Scientist: The target is a BFD-like [2Fe-2S]-binding domain-containing protein from Bdellovibrionales.

Target sequence: MEITCKSKFQSEITLRQGSLHIVGSFELIHKMNELKEKYGSNPVKWPELEKIKSADELLINEFILKCQSRFQLAYEHAELCHCRMVPAERVYDAIKQGCRTVNDIGRTTLAGTGCGSCRPDIEKLLKQFQFS

Starting nanobody, numbered sequentially: EVQLVESGGGTVQPGGSLRLSCEVSGTSFRILNMGWDRQAPGKQRELVATIFSDGSTRYADSVKGRFAISRDKDKNTVYLEMNNLKPEDTAVYYCDVDRYSITMRTLLISWGQGTQVTVSS

Predicted structure:
């Protein structure tokens, strides 16, 4: 079993049988090491993060939830914005790049810049993540 | 591919002693930290002891004063001396090792298949 999470900033966290590979910034590696020191080397039972303070923590939280088969993206596999044909996964990619508002997402993906009817749905997806 | 080989487990009476060994091979990366986790049936895996590259050590509160971790850098081997063993120490003990490449910005954490320690009367 192999679980991999990636970001657009060349960060990657991979669980393999018997090993954990972390590629990324010192900040990502430092946070992963803190979790390992507190909860042990095997991440299968690490707790979900209470607050997400950075793109690195968003990636870590996605990884933890995937290790537990609990990761579920709102509107997963759906076209979130029909006017611009933007799927939910592309909006999530923008959030991983640092977008935090509906306007940020519109500038990056064009979602919500047409008829505007999907802007509440973009907000719902943003609220799925508990940014601080 | 890194390989970790644990040995030294077994069955002992309460108050007994065991010495676990773990030899690490198959890696050219510098080993930073070595340590031991354990997992008892039906419980979460818990950190037992760590020895850092500078020789300093850290222990779980439950084993302080009874367990001693040490390292032979020439053999890439870590040891866990377990004294005054109690039934609650019964678990599978896993060796773990951290390796870091600053050039590749990569942290690699690996653990073995484990060795059984059973403390029973």
């Amino acid at each position: 079993m192999e679980i991999t999470c990636k970001s657009k900033f060349q960060s990657e966290i991979t669980l393999r049988q018997g090993s954990l590979h972390i590629v990324g910034s010192f900040e990502l590696i430092h946070k992963m090491n803190e979790l390992k020191e507190k909860y042990g080397s095997n991440p299968v039972k690490w707790p979900e993060l209470e607050k997400i303070k950075s793109a690195d923590e968003l990636l870590i939280n996605e990884f933890i939830l995937k290790c537990q088969s609990r990761f579920q993206l709102a509107y997963e596999h759906a076209e979130l914005c029909h006017c611009r044909m933007v799927p939910a996964e592309r909006v999530y990619d923008a959030i991983k790049q640092g977008c935090r508002t509906v306007n940020d997402i519109g500038r990056t993906t064009l979602a919500g810049t047409g008829c505007g009817s999907c802007r509440p749905d973009i907000e719902k997806l943003l609220k799925q993540f508990q940014f601080s | 591919e890194v390989q970790l080989v644990e040995s030294g487990g077994g069955t002992v009476q309460p108050g007994g002693s065991l010495r676990l060994s773990c030899e690490v091979s198959g890696t050219s990366f510098r080993i930073l930290n070595m340590g031991w986790d354990r997992q008892a049936p039906g419980k979460q895996r818990e950190l037992v002891a760590t020895i850092f590259s500078d020789g300093s050590t850290r222990y779980a509160d439950s084993v302080k004063g009874r367990f001693a971790i040490s390292r032979d850098k020439d053999k890439n081997t870590v040891y866990l001396e377990m004294n005054n063993l109690k039934p609650e120490d019964t678990a599978v003990y896993y060796c773990d090792v951290d390796r870091y490449s600053i050039t590749m910005r990569t942290l690699l954490i690996s653990w073995g298949q484990g060795t059984q320690v059973t403390v029973s009367s």

Colleague: All structures, and every rise or fall in binding, are computed predictions that no measurement has confirmed.

Scientist: What does R58→S + Y100→S do? The binder's R58, in CDR2, forms a salt bridge with target E37, and Y100, in CDR3, rests against target I29.

Colleague: Predicted binding is essentially unchanged, so the starting design remains the current lead. Neither serine keeps a steady contact, but binder L47 now meets E37 and W111 meets target P43, which may compensate.

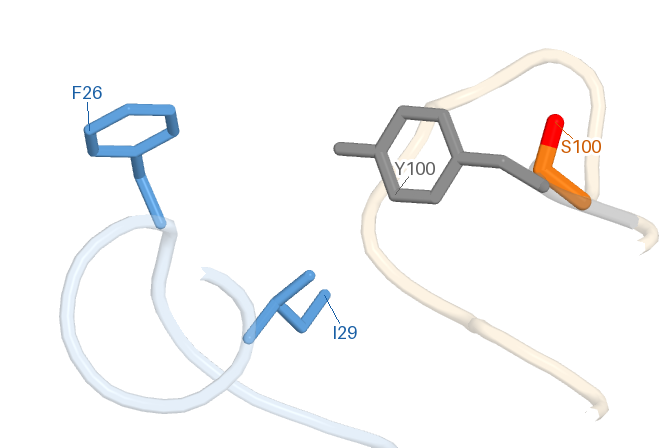
Y100→S near target F26 and I29, with the old side chain gray, the new one orange and target residues blue. The close-ups each come from a single predicted structure, whose polar contacts are dashed; the discussion ignores those that don't recur across predictions.

Scientist: And F52→L + L107→I? F52 in CDR2 grazes target E37. L107 in CDR3 pairs its backbone with target I22 and packs against I22 and I29.

Colleague: That gives a predicted loss. Isoleucine keeps those contacts, but L52 loses touch with the target, and binder D98 stops packing against target K36. Either change could be responsible.

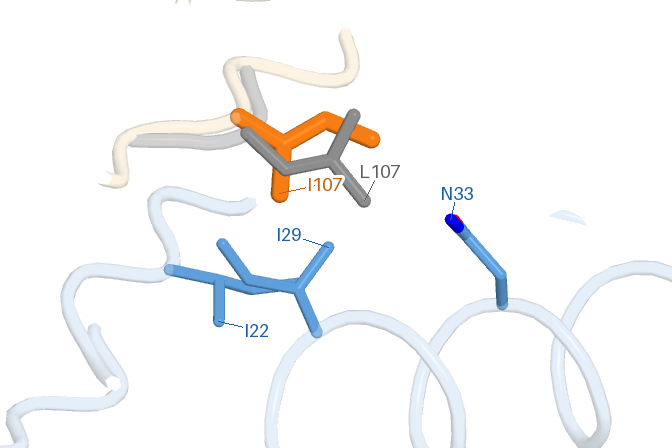
L107→I beside target I22, I29 and N33.

Scientist: What about R105→P + L107→V? Both sit in CDR3, making backbone hydrogen bonds to target G24 and I22 respectively.

Colleague: The predicted loss is large, and no reliable binding pose emerges. Proline lacks a backbone NH and valine has less reach than leucine, so both the pairing and the packing might suffer, though that is only inference.

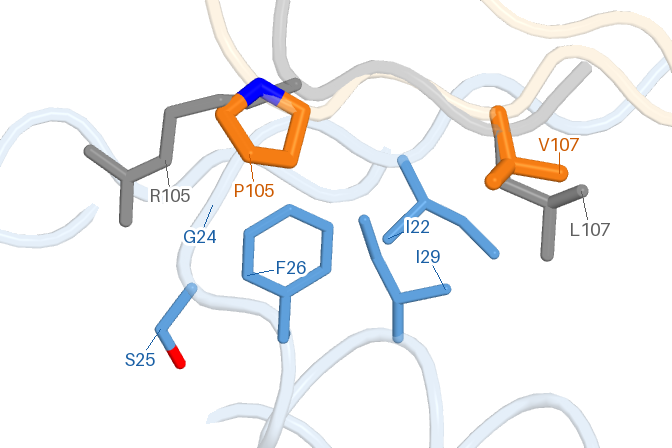
R105→P + L107→V with target I22, G24, S25, F26 and I29.

Scientist: How does Y100→F + I102→A fare? Y100 leans on target I29, while I102, also in CDR3, has no steady partner.

Colleague: It brings a predicted gain and becomes the current lead. F100 still packs against I29, A102 has no stable contact, and binder I109 now reaches target S41. A ring without a hydroxyl may suit the nonpolar I29 better, but the two changes share the credit.

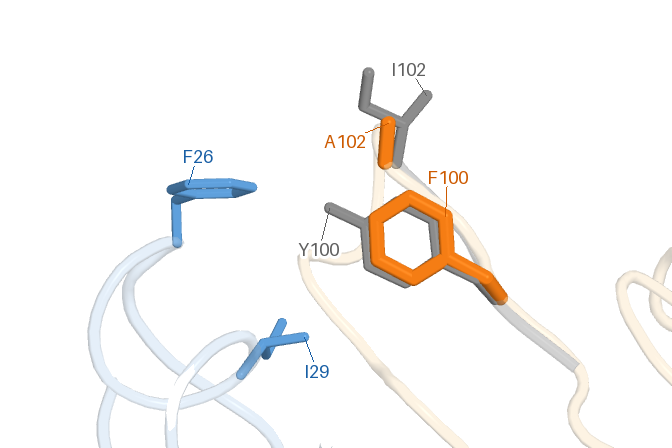
Y100→F + I102→A near target F26 and I29.

Scientist: From that lead, take R58→L + F100→Y. R58 has the salt bridge to target E37, and F100 the contact with I29.

Colleague: Here there is a predicted loss. L58 has no steady contact, and the tyrosine only brushes I29. Since serines at both positions were tolerated earlier, I wouldn't call either contact essential.

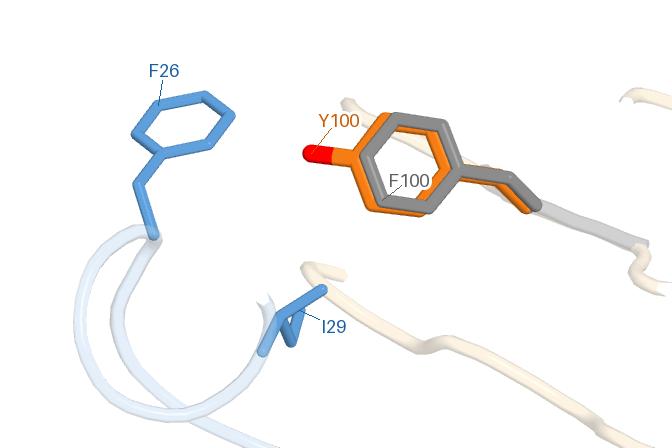
F100→Y near target F26 and I29.

Scientist: What happens with T50→I + L108→Y? T50 in CDR2 just grazes target E37, and L108 in CDR3 lies against H21 on a target strand.

Colleague: A predicted loss. I50 packs against E37, Y108 keeps the H21 contact, and binder D96 gains a hydrogen bond to target S41. The contacts don't explain the drop, although a nonpolar isoleucine may be a poor neighbour for charged E37.

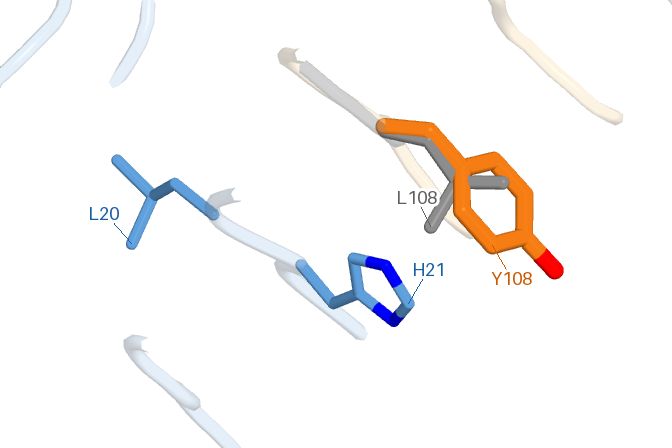
L108→Y beside target L20 and H21.

Scientist: Consider D98→N + I109→V, both in CDR3. D98 forms a salt bridge with target K36 but lies near the like-charged E37. I109 pairs its backbone with target L20 and touches L20, K36 and S41.

Colleague: This variant suffers a large predicted loss, with no trustworthy pose. Asparagine gives up the negative charge and valine trims the packing, so the combination plausibly weakens the hold around K36 from both sides.

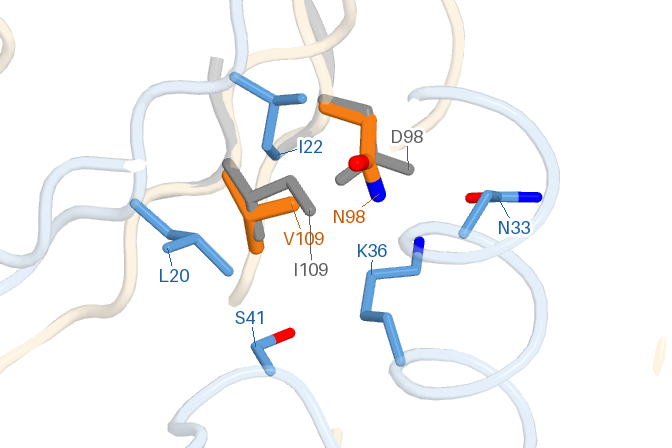
D98→N + I109→V laid onto the earlier design's pose, with target L20, I22, N33, K36 and S41.

Scientist: And L107→M + L108→Y? The first leucine sits against target I22 and I29, the second against H21.

Colleague: The pair produces a predicted loss. Those contacts persist, and methionine also reaches the target's N33, so the cause is unclear. Tyrosine at 108 has now appeared in two weaker variants, but never by itself.

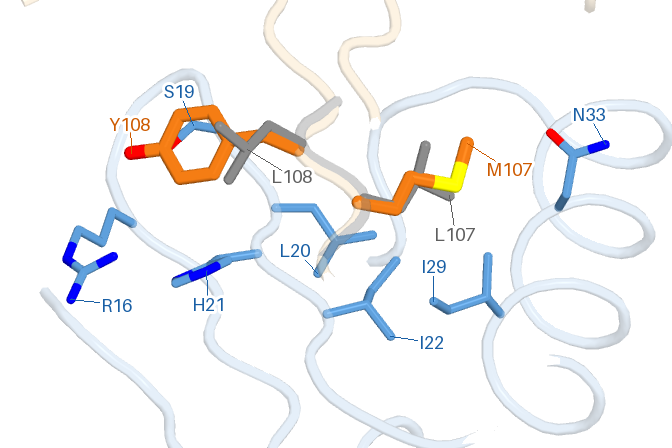
L107→M + L108→Y with target R16, S19, L20, H21, I22, I29 and N33.

Scientist: What about I109→W alone? The isoleucine bonds to the backbone of target L20 and packs against L20, K36 and S41.

Colleague: It comes out as a predicted loss, and the pose shifts. Tryptophan touches target I22, I29, M32, N33 and K36, but its backbone pairs with I22 instead of L20. Framework contacts from D37, R45 and W111 to target S41 or N42 disappear. The double ring is probably too bulky for the original alignment.

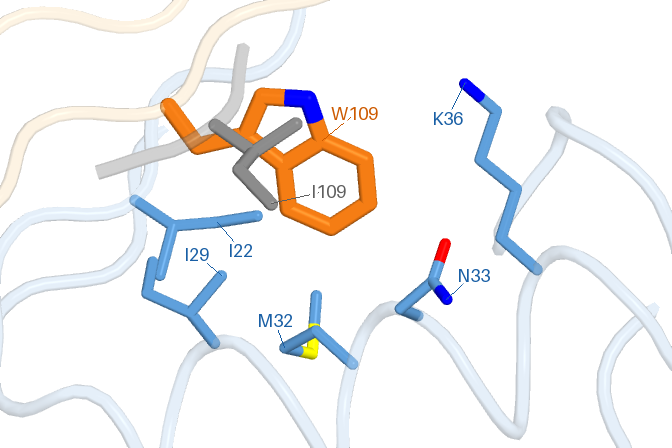
I109→W with target I22, I29, M32, N33 and K36, the old binder laid onto the new pose.

Scientist: How about L108→V + S110→G? L108 contacts target H21, and S110, also in CDR3, skims G18 and S19.

Colleague: Predicted binding holds level, and the current lead stays. Valine still meets H21, and glycine skims the same residues. Both positions appear to tolerate smaller side chains.

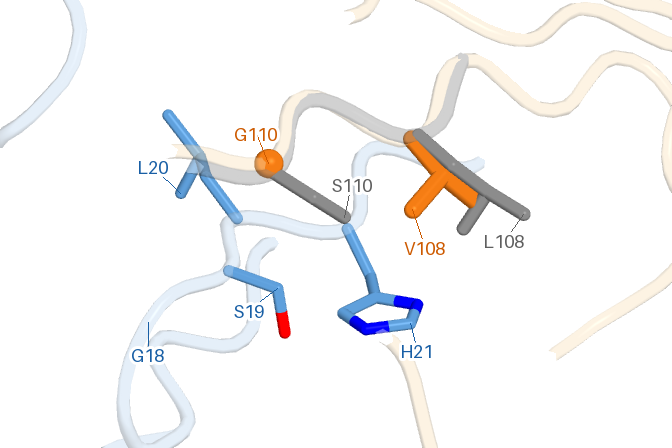
L108→V + S110→G along target G18, S19, L20 and H21.

Scientist: What comes of D96→T + T106→Y in CDR3? D96 lightly touches target S41, and T106 packs against V23.

Colleague: The result is a predicted loss. T96 remains marginal at S41, and the tyrosine only brushes target I22, V23 and I29. Losing the threonine's fit could matter, as could removing a negative charge.

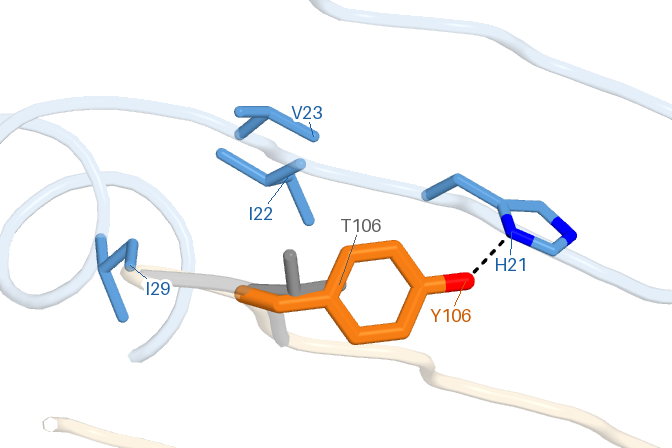
T106→Y near target H21, I22, V23 and I29.

Scientist: And I109→F? That again replaces the isoleucine lying against target L20, K36 and S41.

Colleague: A predicted gain makes this the current lead. Phenylalanine keeps the backbone bond to L20 and packs against L20, I22 and K36. Its ring seems to fill the space between the target's strand and helix without disturbing the pairing.

Nearby contacts rearrange too. At target E37, the binder's N33 gains a hydrogen bond, F52 packs, and R58 swaps its salt bridge for a hydrogen bond to the backbone. Binder D37 loses its bond to the S41 backbone, and R45 its packing against N42.

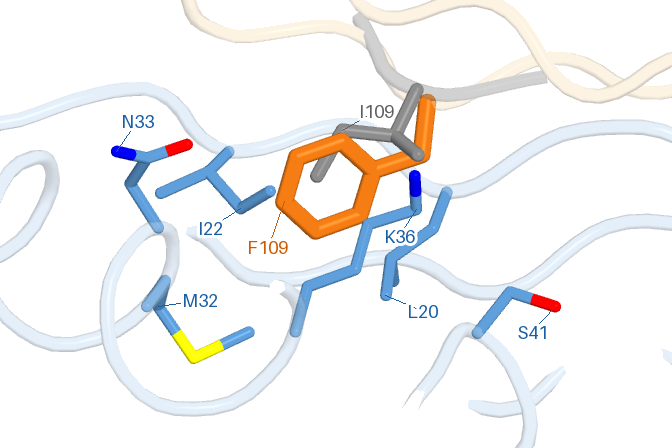
I109→F among target L20, I22, M32, N33, K36 and S41.

Scientist: With F109 in place, what does N33→S do? This is the binder's N33, in CDR1, which hydrogen-bonds to target E37.

Colleague: It leads to a predicted loss and a shifted pose. Serine makes no steady contact, F52 and R58 lose their hold on E37, and binder D37 loses a hydrogen bond to S41. Asparagine's longer reach likely helps anchor this side of the interface.

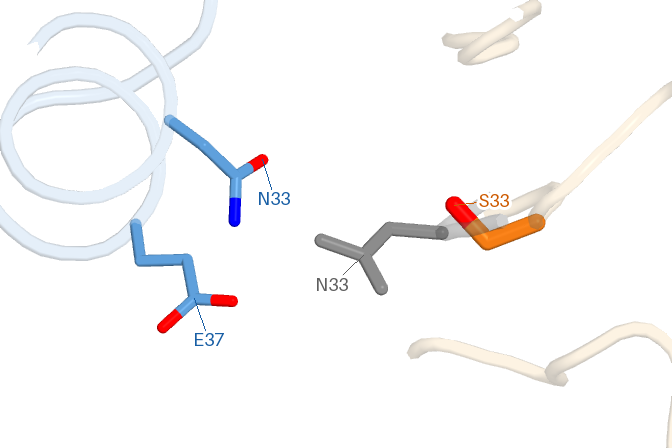
Binder N33→S near target N33 and E37.

Scientist: What about T106→E? In the current lead, that threonine only skims target I22, V23 and I29.

Colleague: That is a predicted loss. Glutamate packs against target H21 and hydrogen-bonds to it, but binder N33 and F52 lose their contacts with E37. The new bond apparently doesn't repay what is lost elsewhere.

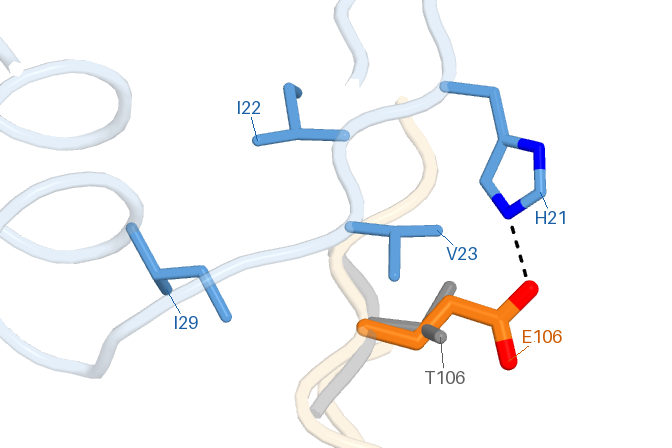
T106→E near target H21, I22, V23 and I29.

Scientist: And F52→G + L107→T? F52 now packs against target E37, while L107 pairs with I22 and touches the target's I22, I29 and N33.

Colleague: A large loss is predicted. Glycine has no steady contact, and threonine keeps the backbone bond but none of the packing. The binder's N33, D37 and R58 lose hydrogen bonds, although R58 regains its salt bridge and F109 reaches target M32 and N33. Backbone pairing seems insufficient once both nonpolar side chains are gone.

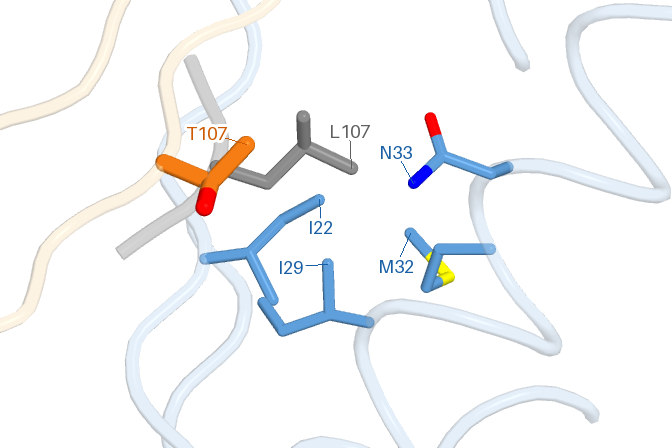
L107→T beside target I22, I29, M32 and N33.

Scientist: Which design is best overall?

Colleague: The one carrying Y100→F + I102→A + I109→F, a large predicted gain over the start, with a confidently modelled interface.

Final sequence: EVQLVESGGGTVQPGGSLRLSCEVSGTSFRILNMGWDRQAPGKQRELVATIFSDGSTRYADSVKGRFAISRDKDKNTVYLEMNNLKPEDTAVYYCDVDRFSATMRTLLFSWGQGTQVTVSS

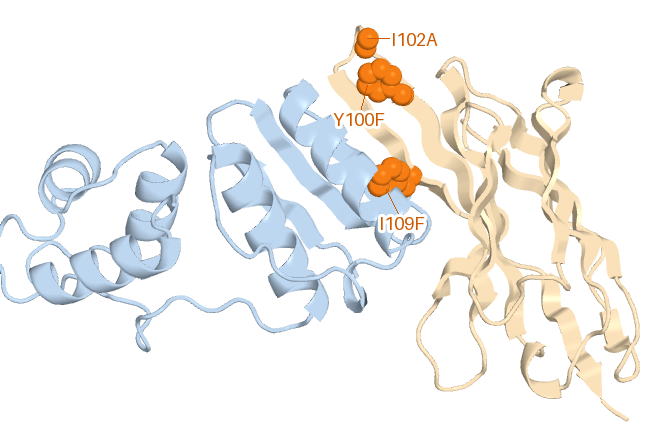
The final complex, with the target pale blue, the binder pale orange and the changed side chains as orange spheres.

Scientist: So what does this target want from a binder?

Colleague: The predictions favor a backbone running along the target's strand, with binder R105, L107, F109 and W111 bonded to G24, I22, L20 and G18. Beside it, they favor nonpolar side chains of the right size: leucine at 107 against I22 and I29, and phenylalanine at 109 against L20, I22 and K36. In the final model, F100 and A102 also meet target F26, and F100 keeps I29.

The target's helix calls for polar partners as well. Binder D96 and D98 form salt bridges with K36, while binder N33 and R58 hydrogen-bond to E37, with F52 packed alongside. Positions 108 and 110 can be small.

On their own, tryptophan at 109, serine at 33 and glutamate at 106 each bring a predicted loss. Proline at 105, an uncharged 98, tyrosine at 108 and replacements for F52 or L107 also look unfavorable, though that evidence comes only from combined changes.